# Substitutions in a minibinder against DNA protection during starvation protein 1

The target is DNA protection during starvation protein 1 from Bacillota.

Target sequence: MKMYKVAFSLPYYGKLEEVCMVKNQQLVNFLNQLLSNQFVLYVKLHRYHWFIQGSNFLTLHQQFENMYLKVAHDIDEIAERILMIDGKPLATMVKYLKESTLEEANADDEEQEIMQQLLQDLLQIIMEIKTQGLPKAVELNDSPTEDLLIDIQGAFEKYTWMLRAYLKQ

Starting minibinder: MTVKEAFEQVAEEYGDEFSDEVIEALREFVEENEDELDAIDDPYDVQEELYNVPAENREQQKGLLRLMRKLVTRLLQ

This is the structural model for those sequences.
């Protein structure tokens, strides 16, 4: 990691700006991956909300709605943050599907399978934030993006804690 | 079942859906880390550990993520 040498080289403003532009684009690319994952997850959560059946219907129906409302809020926050750091948010469904690391739901809608797939999706997004997003934001000293990513990670960690407890039945 | 046993079942059942490079990358990781992976009781903690598999490009990354999901699902059965 070449983390410190650019900060000391005042006579070479051009190189500092070039490095920051490259690293900014890497963060924008990650935020667009996250945005795309949120849109795919948003659709998946609606599918779960509509098709969930069984003795836990009333609770899970409401929980999936609570989750996709949080995801909808985060979608707007991510897209606007991309704009604020001079990026261009992806804004078409084809591009979301292409950029997302999640797969759409096409499996059986049985309650346990739904919960297992959702837990795996959340863990994947958490790991991508931790290993790809946060390091890039920290390197750029982009505290508002760090705060956004930490907020999403924390909410998703709370969801995974609850889902793990549910699946241990 | 062990992670290695689950991986071999997944590779046999789903191998045609993945490139040889993706299958061999995950195989190498599973074999090199067999003791560490087998010490993990919760398949979801295995999923988190599997994110340490290196990927050379985005296409390989997405393939590995898909294959890892099948592996974790097999461990849940």
């Amino acid at each position: 990691m070449k983390m410190y040498k650019v900060a000391f080289s005042l006579p070479y403003y051009g190189k500092l700006e070039e490095v920051c532009m490259v690293k900014n684009q890497q963060l924008v690319n990650f935020l667009n991956q996250l945005l795309s994952n949120q849109f795919v997850l948003y659709v998946k959560l609606h599918r779960y909300h509509w098709f969930i059946q069984g003795s836990n219907f009333l609770t899970l129906h409401q929980q999936f709605e609570n989750m996709y409302l949080k995801v909808a809020h985060d979608i707007d926050e991510i897209a606007e943050r991309i704009l604020m750091i001079d990026g261009k948010p992806l804004a078409t469904m084809v591009k979301y599907l292409k950029e997302s690391t999640l797969e759409e739901a096409n499996a059986d809608d049985e309650e346990q399978e739904i919960m297992q797939q959702l837990l795996q999706d959340l863990l994947q997004i958490i790991m991508e934030i931790k290993t790809q997003g946060l390091p890039k934001a920290v390197e750029l000293n982009d505290s508002p993006t760090e705060d956004l990513l930490i907020d999403i990670q924390g909410a998703f960690e709370k969801y995974t804690w609850m889902l793990r407890a549910y699946l241990k039945q | 079942m062990t992670v290695k046993e689950a991986f071999e079942q997944v590779a046999e059942e789903y191998g045609d859906e993945f490139s040889d490079e993706v299958i061999e990358a995950l195989r190498e990781f599973v074999e090199e880390n067999e003791d560490e992976l087998d010490a993990i009781d919760d398949p979801y903690d295995v999923q988190e550990e599997l994110y340490n598999v290196p990927a050379e490009n985005r296409e390989q990354q997405k393939g590995l993520l898909r294959l890892m999901r099948k592996l974790v699902t097999r461990l849940l059965q």

All structures and effects on binding described here are computed predictions, not measurements.

## 1. Tyr51→Ser/Arg69→Thr

If we introduce Tyr51→Ser/Arg69→Thr into the starting binder, should we expect it to improve? No, expect a steep decline, so the start remains the current lead.

On binder helix 4, Arg69 forms a salt bridge with target Asp121 and hydrogen bonds to target Gln120, Gln124 and the Gln117 backbone. Of these bonds, the short, neutral threonine keeps only the one to Gln124. On helix 3, Ser51 touches target Thr131, whereas tyrosine lay against Met127. The whole binder also shifts, and neither substitution can be blamed alone.

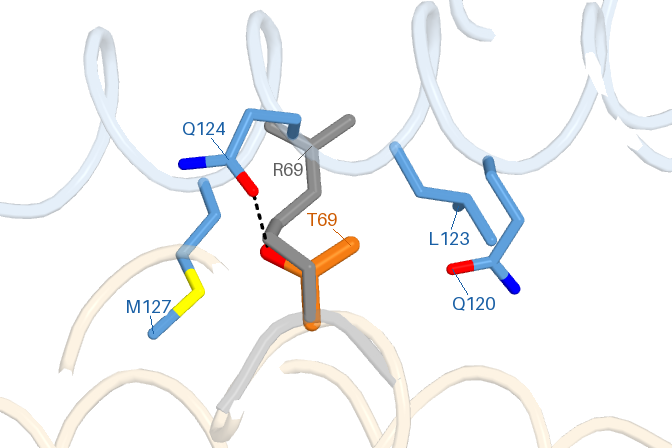
Arg69→Thr near target Gln120, Leu123 and Gln124, with the old binder laid onto the new pose (old side chain gray, new orange, target blue). Dashes in these pictures mark polar contacts in a single prediction; the discussion ignores those that don't recur across predictions.

## 2. Asp42→Glu/Leu65→Val

What does Asp42→Glu/Leu65→Val do to affinity for the target? It leaves predicted affinity about the same, and the mutant is set aside.

Binder loop position 42 loses its salt bridge to target Arg164 despite keeping its charge. On helix 4, the smaller Val65 still meets target Gln124 but no longer Thr101. A new hydrogen bond from binder Gln61 to target Gln132 may partly compensate.

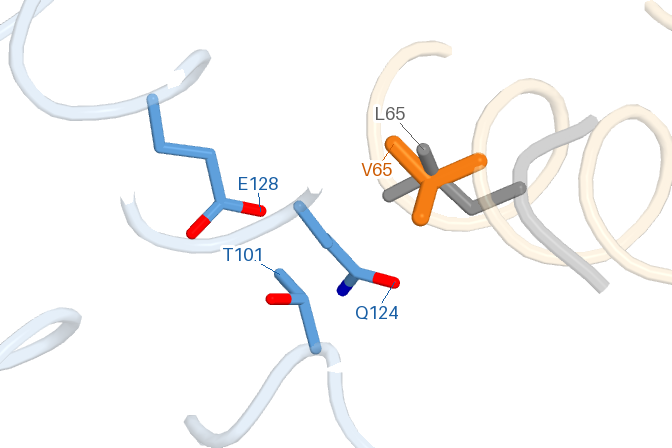
Leu65→Val beside target Thr101, Gln124 and Glu128.

## 3. Glu48→Tyr/Val72→Gln

Could Glu48→Tyr/Val72→Gln boost binding to the target? No, it is predicted to reduce binding, and the current lead stands.

On binder helix 3, Tyr48 adds contact with target Leu123 but cannot replace glutamate's salt bridge to target Arg164. Binder Gln72 rests on target Gln120 as valine did. Nearby, binder Tyr44 loses contact with target Gln120 and Leu123, suggesting that the added bulk disturbs its neighbors.

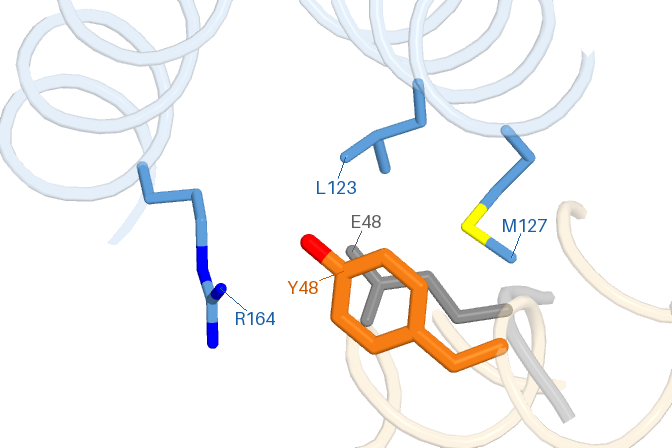
Glu48→Tyr with target Leu123, Met127 and Arg164.

## 4. Glu48→Gln/Arg69→Glu

Does Glu48→Gln/Arg69→Glu weaken the interaction? Yes, it greatly weakens the modelled interaction and is not kept.

Binder Glu69 loses arginine's hydrogen bonds and puts a negative charge beside target Asp121, probably turning attraction into repulsion. Binder Gln48 stays against target Met127 but lacks the charge to pair with Arg164, so both substitutions may contribute.

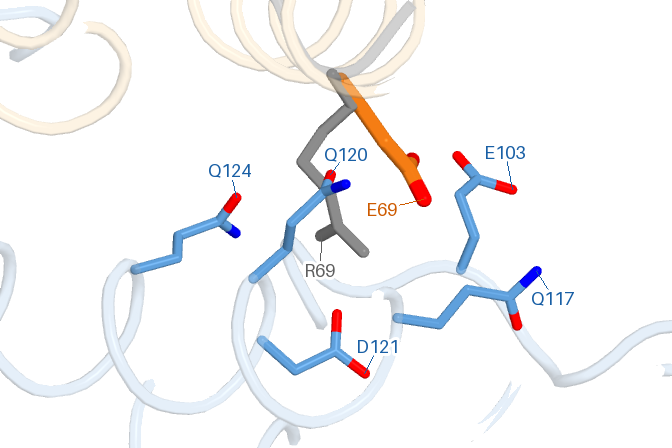
Arg69→Glu among target Gln117, Gln120, Asp121 and Gln124.

## 5. Glu48→Tyr/Arg66→Ala

Is the Glu48→Tyr/Arg66→Ala mutant likely to gain or lose affinity? It is predicted to lose affinity and is dropped.

Binder Tyr48 again trades the salt bridge with target Arg164 for contact with Leu123. On helix 4, Ala66 only grazes target Glu103, arginine's former charge partner. Both mutants containing Tyr48 decline, which casts suspicion on it without isolating its effect.

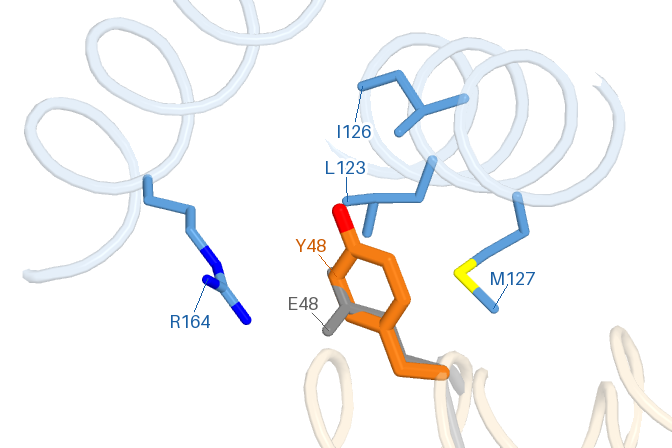
Glu48→Tyr near target Leu123, Ile126, Met127 and Arg164.

## 6. Leu65→Phe/Arg69→Tyr

If we introduce Leu65→Phe/Arg69→Tyr, should the binder improve? No, expect a large decline, leaving the current lead in place.

Binder Leu65 and Arg69 sit a helical turn apart, both touching target Gln124. Two rings might crowd this spot, and tyrosine lacks the charge to pair with target Asp121. The mutant cannot be placed reliably on the target, however, so its contacts are unknown.

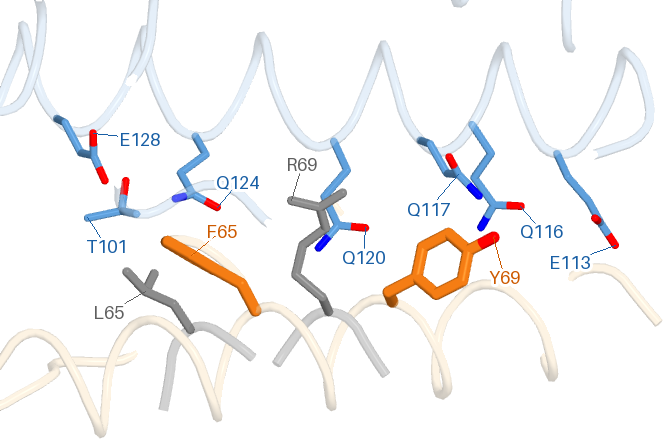
Leu65→Phe/Arg69→Tyr with target Thr101, Gln117, Gln120 and Gln124.

## 7. Tyr51→Phe

What does Tyr51→Phe do to affinity? It raises predicted affinity, and this mutant becomes the current lead.

The ring on binder helix 3 keeps its contact with target Met127 and now also lies against Gln124 and Glu128. Only a hydroxyl is removed, so a nonpolar ring seems to settle better against methionine and the carbon portions of its polar neighbors.

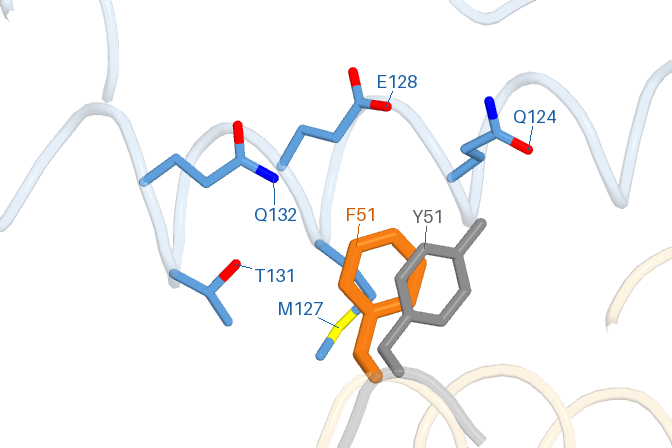
Tyr51→Phe beside target Gln124, Met127 and Glu128.

## 8. Arg66→Ile

Could Arg66→Ile strengthen binding? No, binding is expected to stay level, and the binder keeps Arg66.

Isoleucine still touches target Glu103 but forms no salt bridge. That charge pair apparently adds little, at least while a sizeable side chain maintains contact.

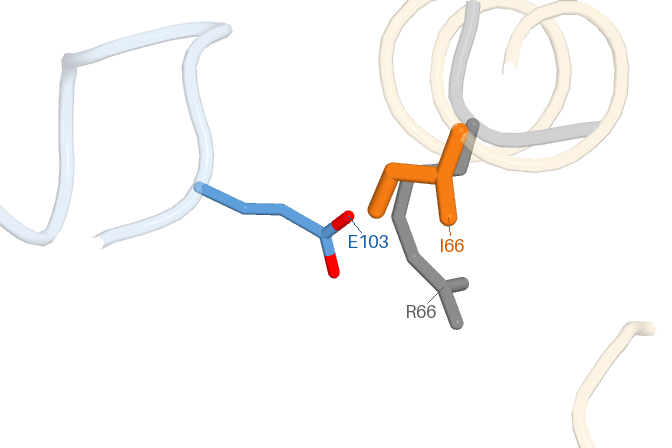
Arg66→Ile next to target Glu103.

## 9. Tyr44→Lys

Does Tyr44→Lys in the binder weaken the interaction? Yes, the predicted interaction weakens sharply, so tyrosine stays.

From helix 3, Tyr44 spreads across target Leu119, Gln120, Leu123 and Leu167. Lysine loses Gln120 and Leu123 and comes against target Arg164. A slim, positive side chain probably suits neither this leucine-rich patch nor the arginine beside it.

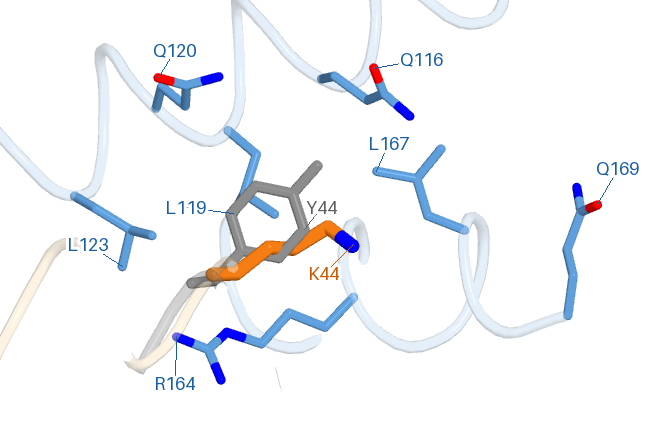
Tyr44→Lys among target Leu119, Gln120, Leu123, Arg164 and Leu167.

## 10. Gln47→Met/Gln61→Tyr

Would Gln47→Met/Gln61→Tyr gain or lose affinity? It is predicted to gain, and both substitutions join Phe51 in the current lead.

On binder helix 3, Met47 gives up a hydrogen bond to the target Gln120 backbone but extends its packing from Gln120 and Leu123 to Gln124. On helix 4, Tyr61 leaves target Phe8, keeps a hydrogen bond to Gln132, and both leans on and hydrogen bonds to Glu128. Either substitution could supply the gain.

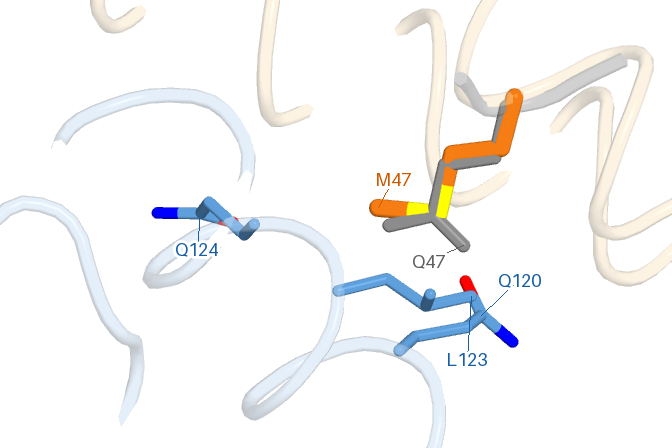
Gln47→Met with target Gln120, Leu123 and Gln124.

## 11. Met47→Gln/Arg58→Lys

If we introduce Met47→Gln/Arg58→Lys, should we expect an improvement? No, expect no meaningful change, and neither is carried forward.

On binder helix 4, Lys58 reproduces arginine's contacts with target Gln33 and Glu99. Binder Gln47 regains its backbone hydrogen bond and loses contact with target Gln124. This hints that Tyr61 matters more than Met47, although Lys58 could be masking a loss.

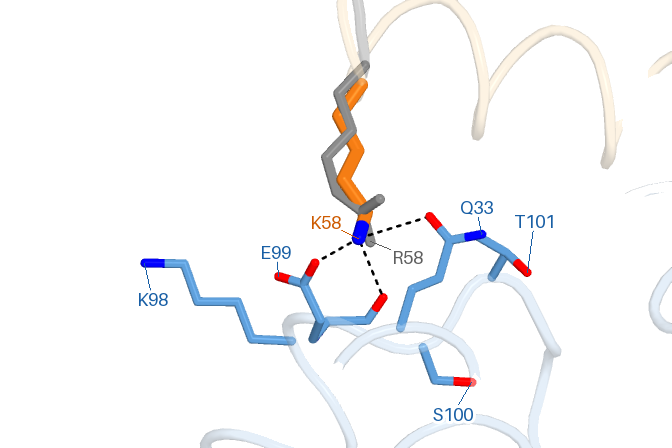
Arg58→Lys near target Gln33, Lys98 and Glu99.

## 12. Tyr44→His/Lys62→Glu

What happens to affinity with Tyr44→His/Lys62→Glu? Computed affinity falls, and the current lead is unchanged.

The smaller ring of binder His44 touches target Leu119 and Leu123 but misses Gln120 and Leu167. On helix 4, Glu62 cannot donate the hydrogen bond that lysine made to the backbone of target Lys98, and it finds no lasting partner. Both losses plausibly matter.

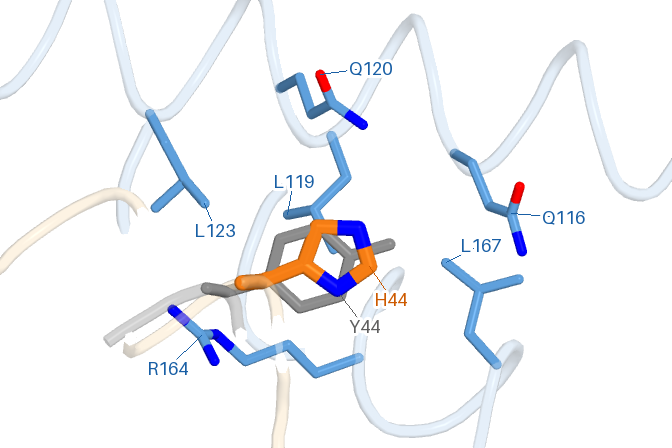
Tyr44→His among target Leu119, Gln120, Leu123 and Leu167.

## 13. Arg58→Lys/Leu65→Val

Could Arg58→Lys/Leu65→Val boost binding? Yes, it boosts predicted binding, and both substitutions enter the current lead.

Binder Lys58 keeps the salt bridge and backbone hydrogen bond with target Glu99 but loses Gln33. Binder Val65 keeps target Gln124 but loses Thr101. These contacts do not explain the gain. Each substitution appeared earlier in a neutral pair, so context may matter.

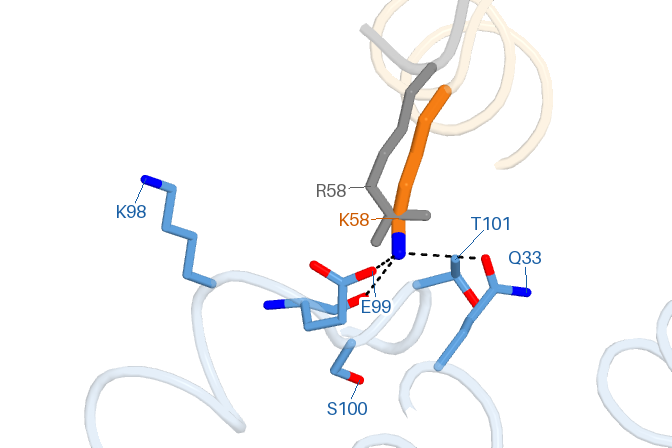
Arg58→Lys with target Gln33, Glu99 and Thr101.

## 14. Lys58→Glu/Leu76→His

Does Lys58→Glu/Leu76→His weaken the interaction? No, the modelled interaction is essentially unaffected, and the current lead stays.

Binder Glu58 replaces the bonds to target Glu99 with a close approach of like charges. Near the end of helix 4, His76 adds a hydrogen bond to target Gln116 and reaches Leu167, while binder Asp42 gains a salt bridge to target Lys168. These effects may cancel, or both substituted positions may matter little.

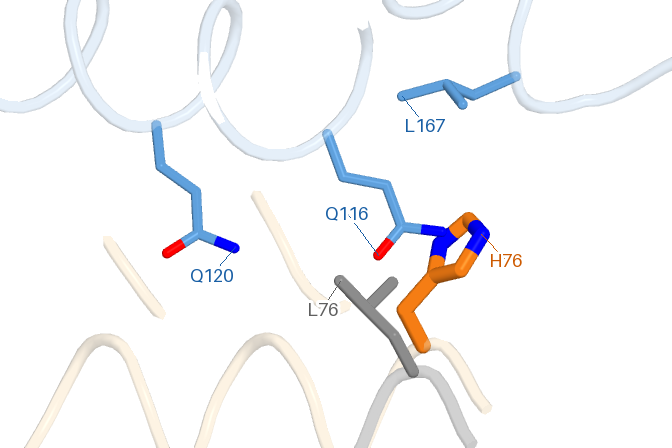
Leu76→His beside target Gln116, Gln120 and Leu167.

## 15. Met47→Gln/Tyr61→Met

Is Met47→Gln/Tyr61→Met likely to gain or lose affinity? It is expected to lose affinity and is not retained.

Binder Tyr61 rests on target Thr101 and Glu128 and hydrogen bonds to the latter, whereas methionine merely brushes target Gln132. Binder Gln47 again exchanges contact with target Gln124 for a backbone hydrogen bond. Since that reversal was tolerated in mutant 11, losing tyrosine is the likelier cause.

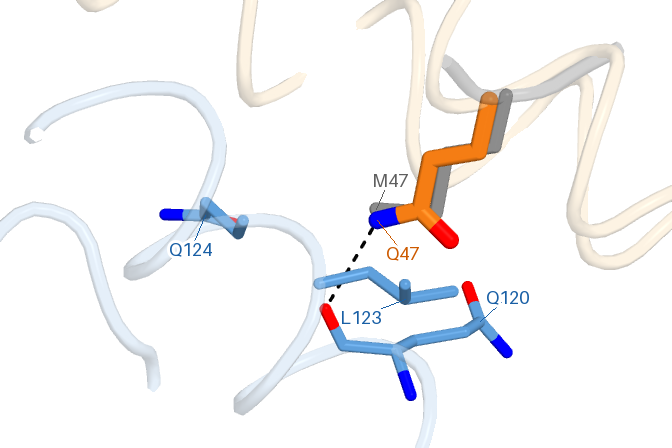
Met47→Gln near target Gln120, Leu123 and Gln124.

## 16. Asp45→Tyr/Leu76→His

If we introduce Asp45→Tyr/Leu76→His, should we expect a better binder? No, expect a severe decline, so the current lead holds.

On binder helix 3, Asp45 forms a salt bridge with target Arg164, which the bulky, neutral tyrosine cannot do. No dependable bound arrangement emerges, so the new contacts are unknown. His76 was tolerated in mutant 14, which points tentatively to Tyr45.

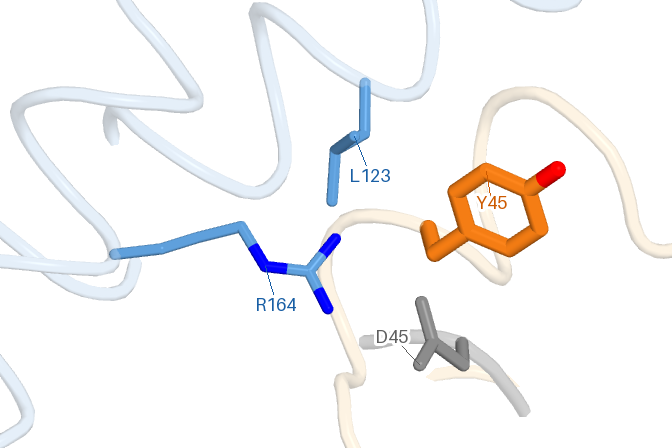
Asp45→Tyr near target Leu123 and Arg164, with the mutant laid onto the earlier design's pose.

## What the predictions favor

The best design is mutant 13, predicted to bind far better than the start. It carries Gln47→Met/Tyr51→Phe/Arg58→Lys/Gln61→Tyr/Leu65→Val.

Final minibinder: MTVKEAFEQVAEEYGDEFSDEVIEALREFVEENEDELDAIDDPYDVMEELFNVPAENKEQYKGLVRLMRKLVTRLLQ

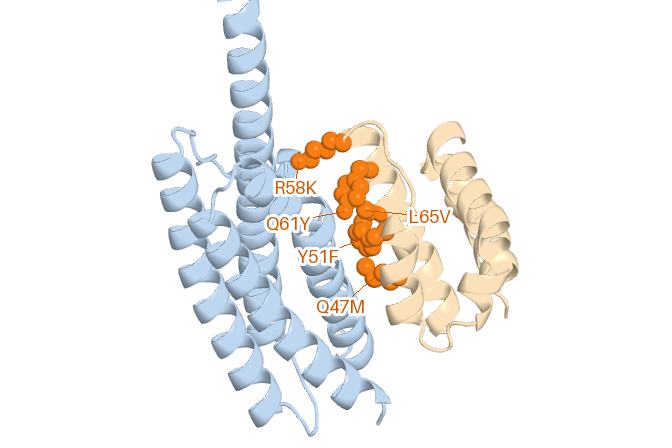
The final complex, with the target pale blue, the binder pale orange and side chains that differ from the start as orange spheres.

The predictions favor a binder that covers the target's exposed nonpolar side chains with well-placed rings: Tyr44 over target Leu119, Leu123 and Leu167, and Phe51 against target Met127. Single substitutions support both choices. Paired substitutions suggest a long, positive hydrogen bond donor at binder position 69, facing target Asp121 and the surrounding glutamines. They also suggest an acid at binder position 45 for target Arg164, and tyrosine at 61 for target Glu128.

Binder Met47, Lys58 and Val65 belong to the best combination, but their individual value is uncertain, and positions 58 and 66 appear fairly tolerant. The predictions disfavor lysine at binder position 44 and, with less certain attribution, replacing Arg69, putting tyrosine at 45 or 48, or reversing the charge of Lys62.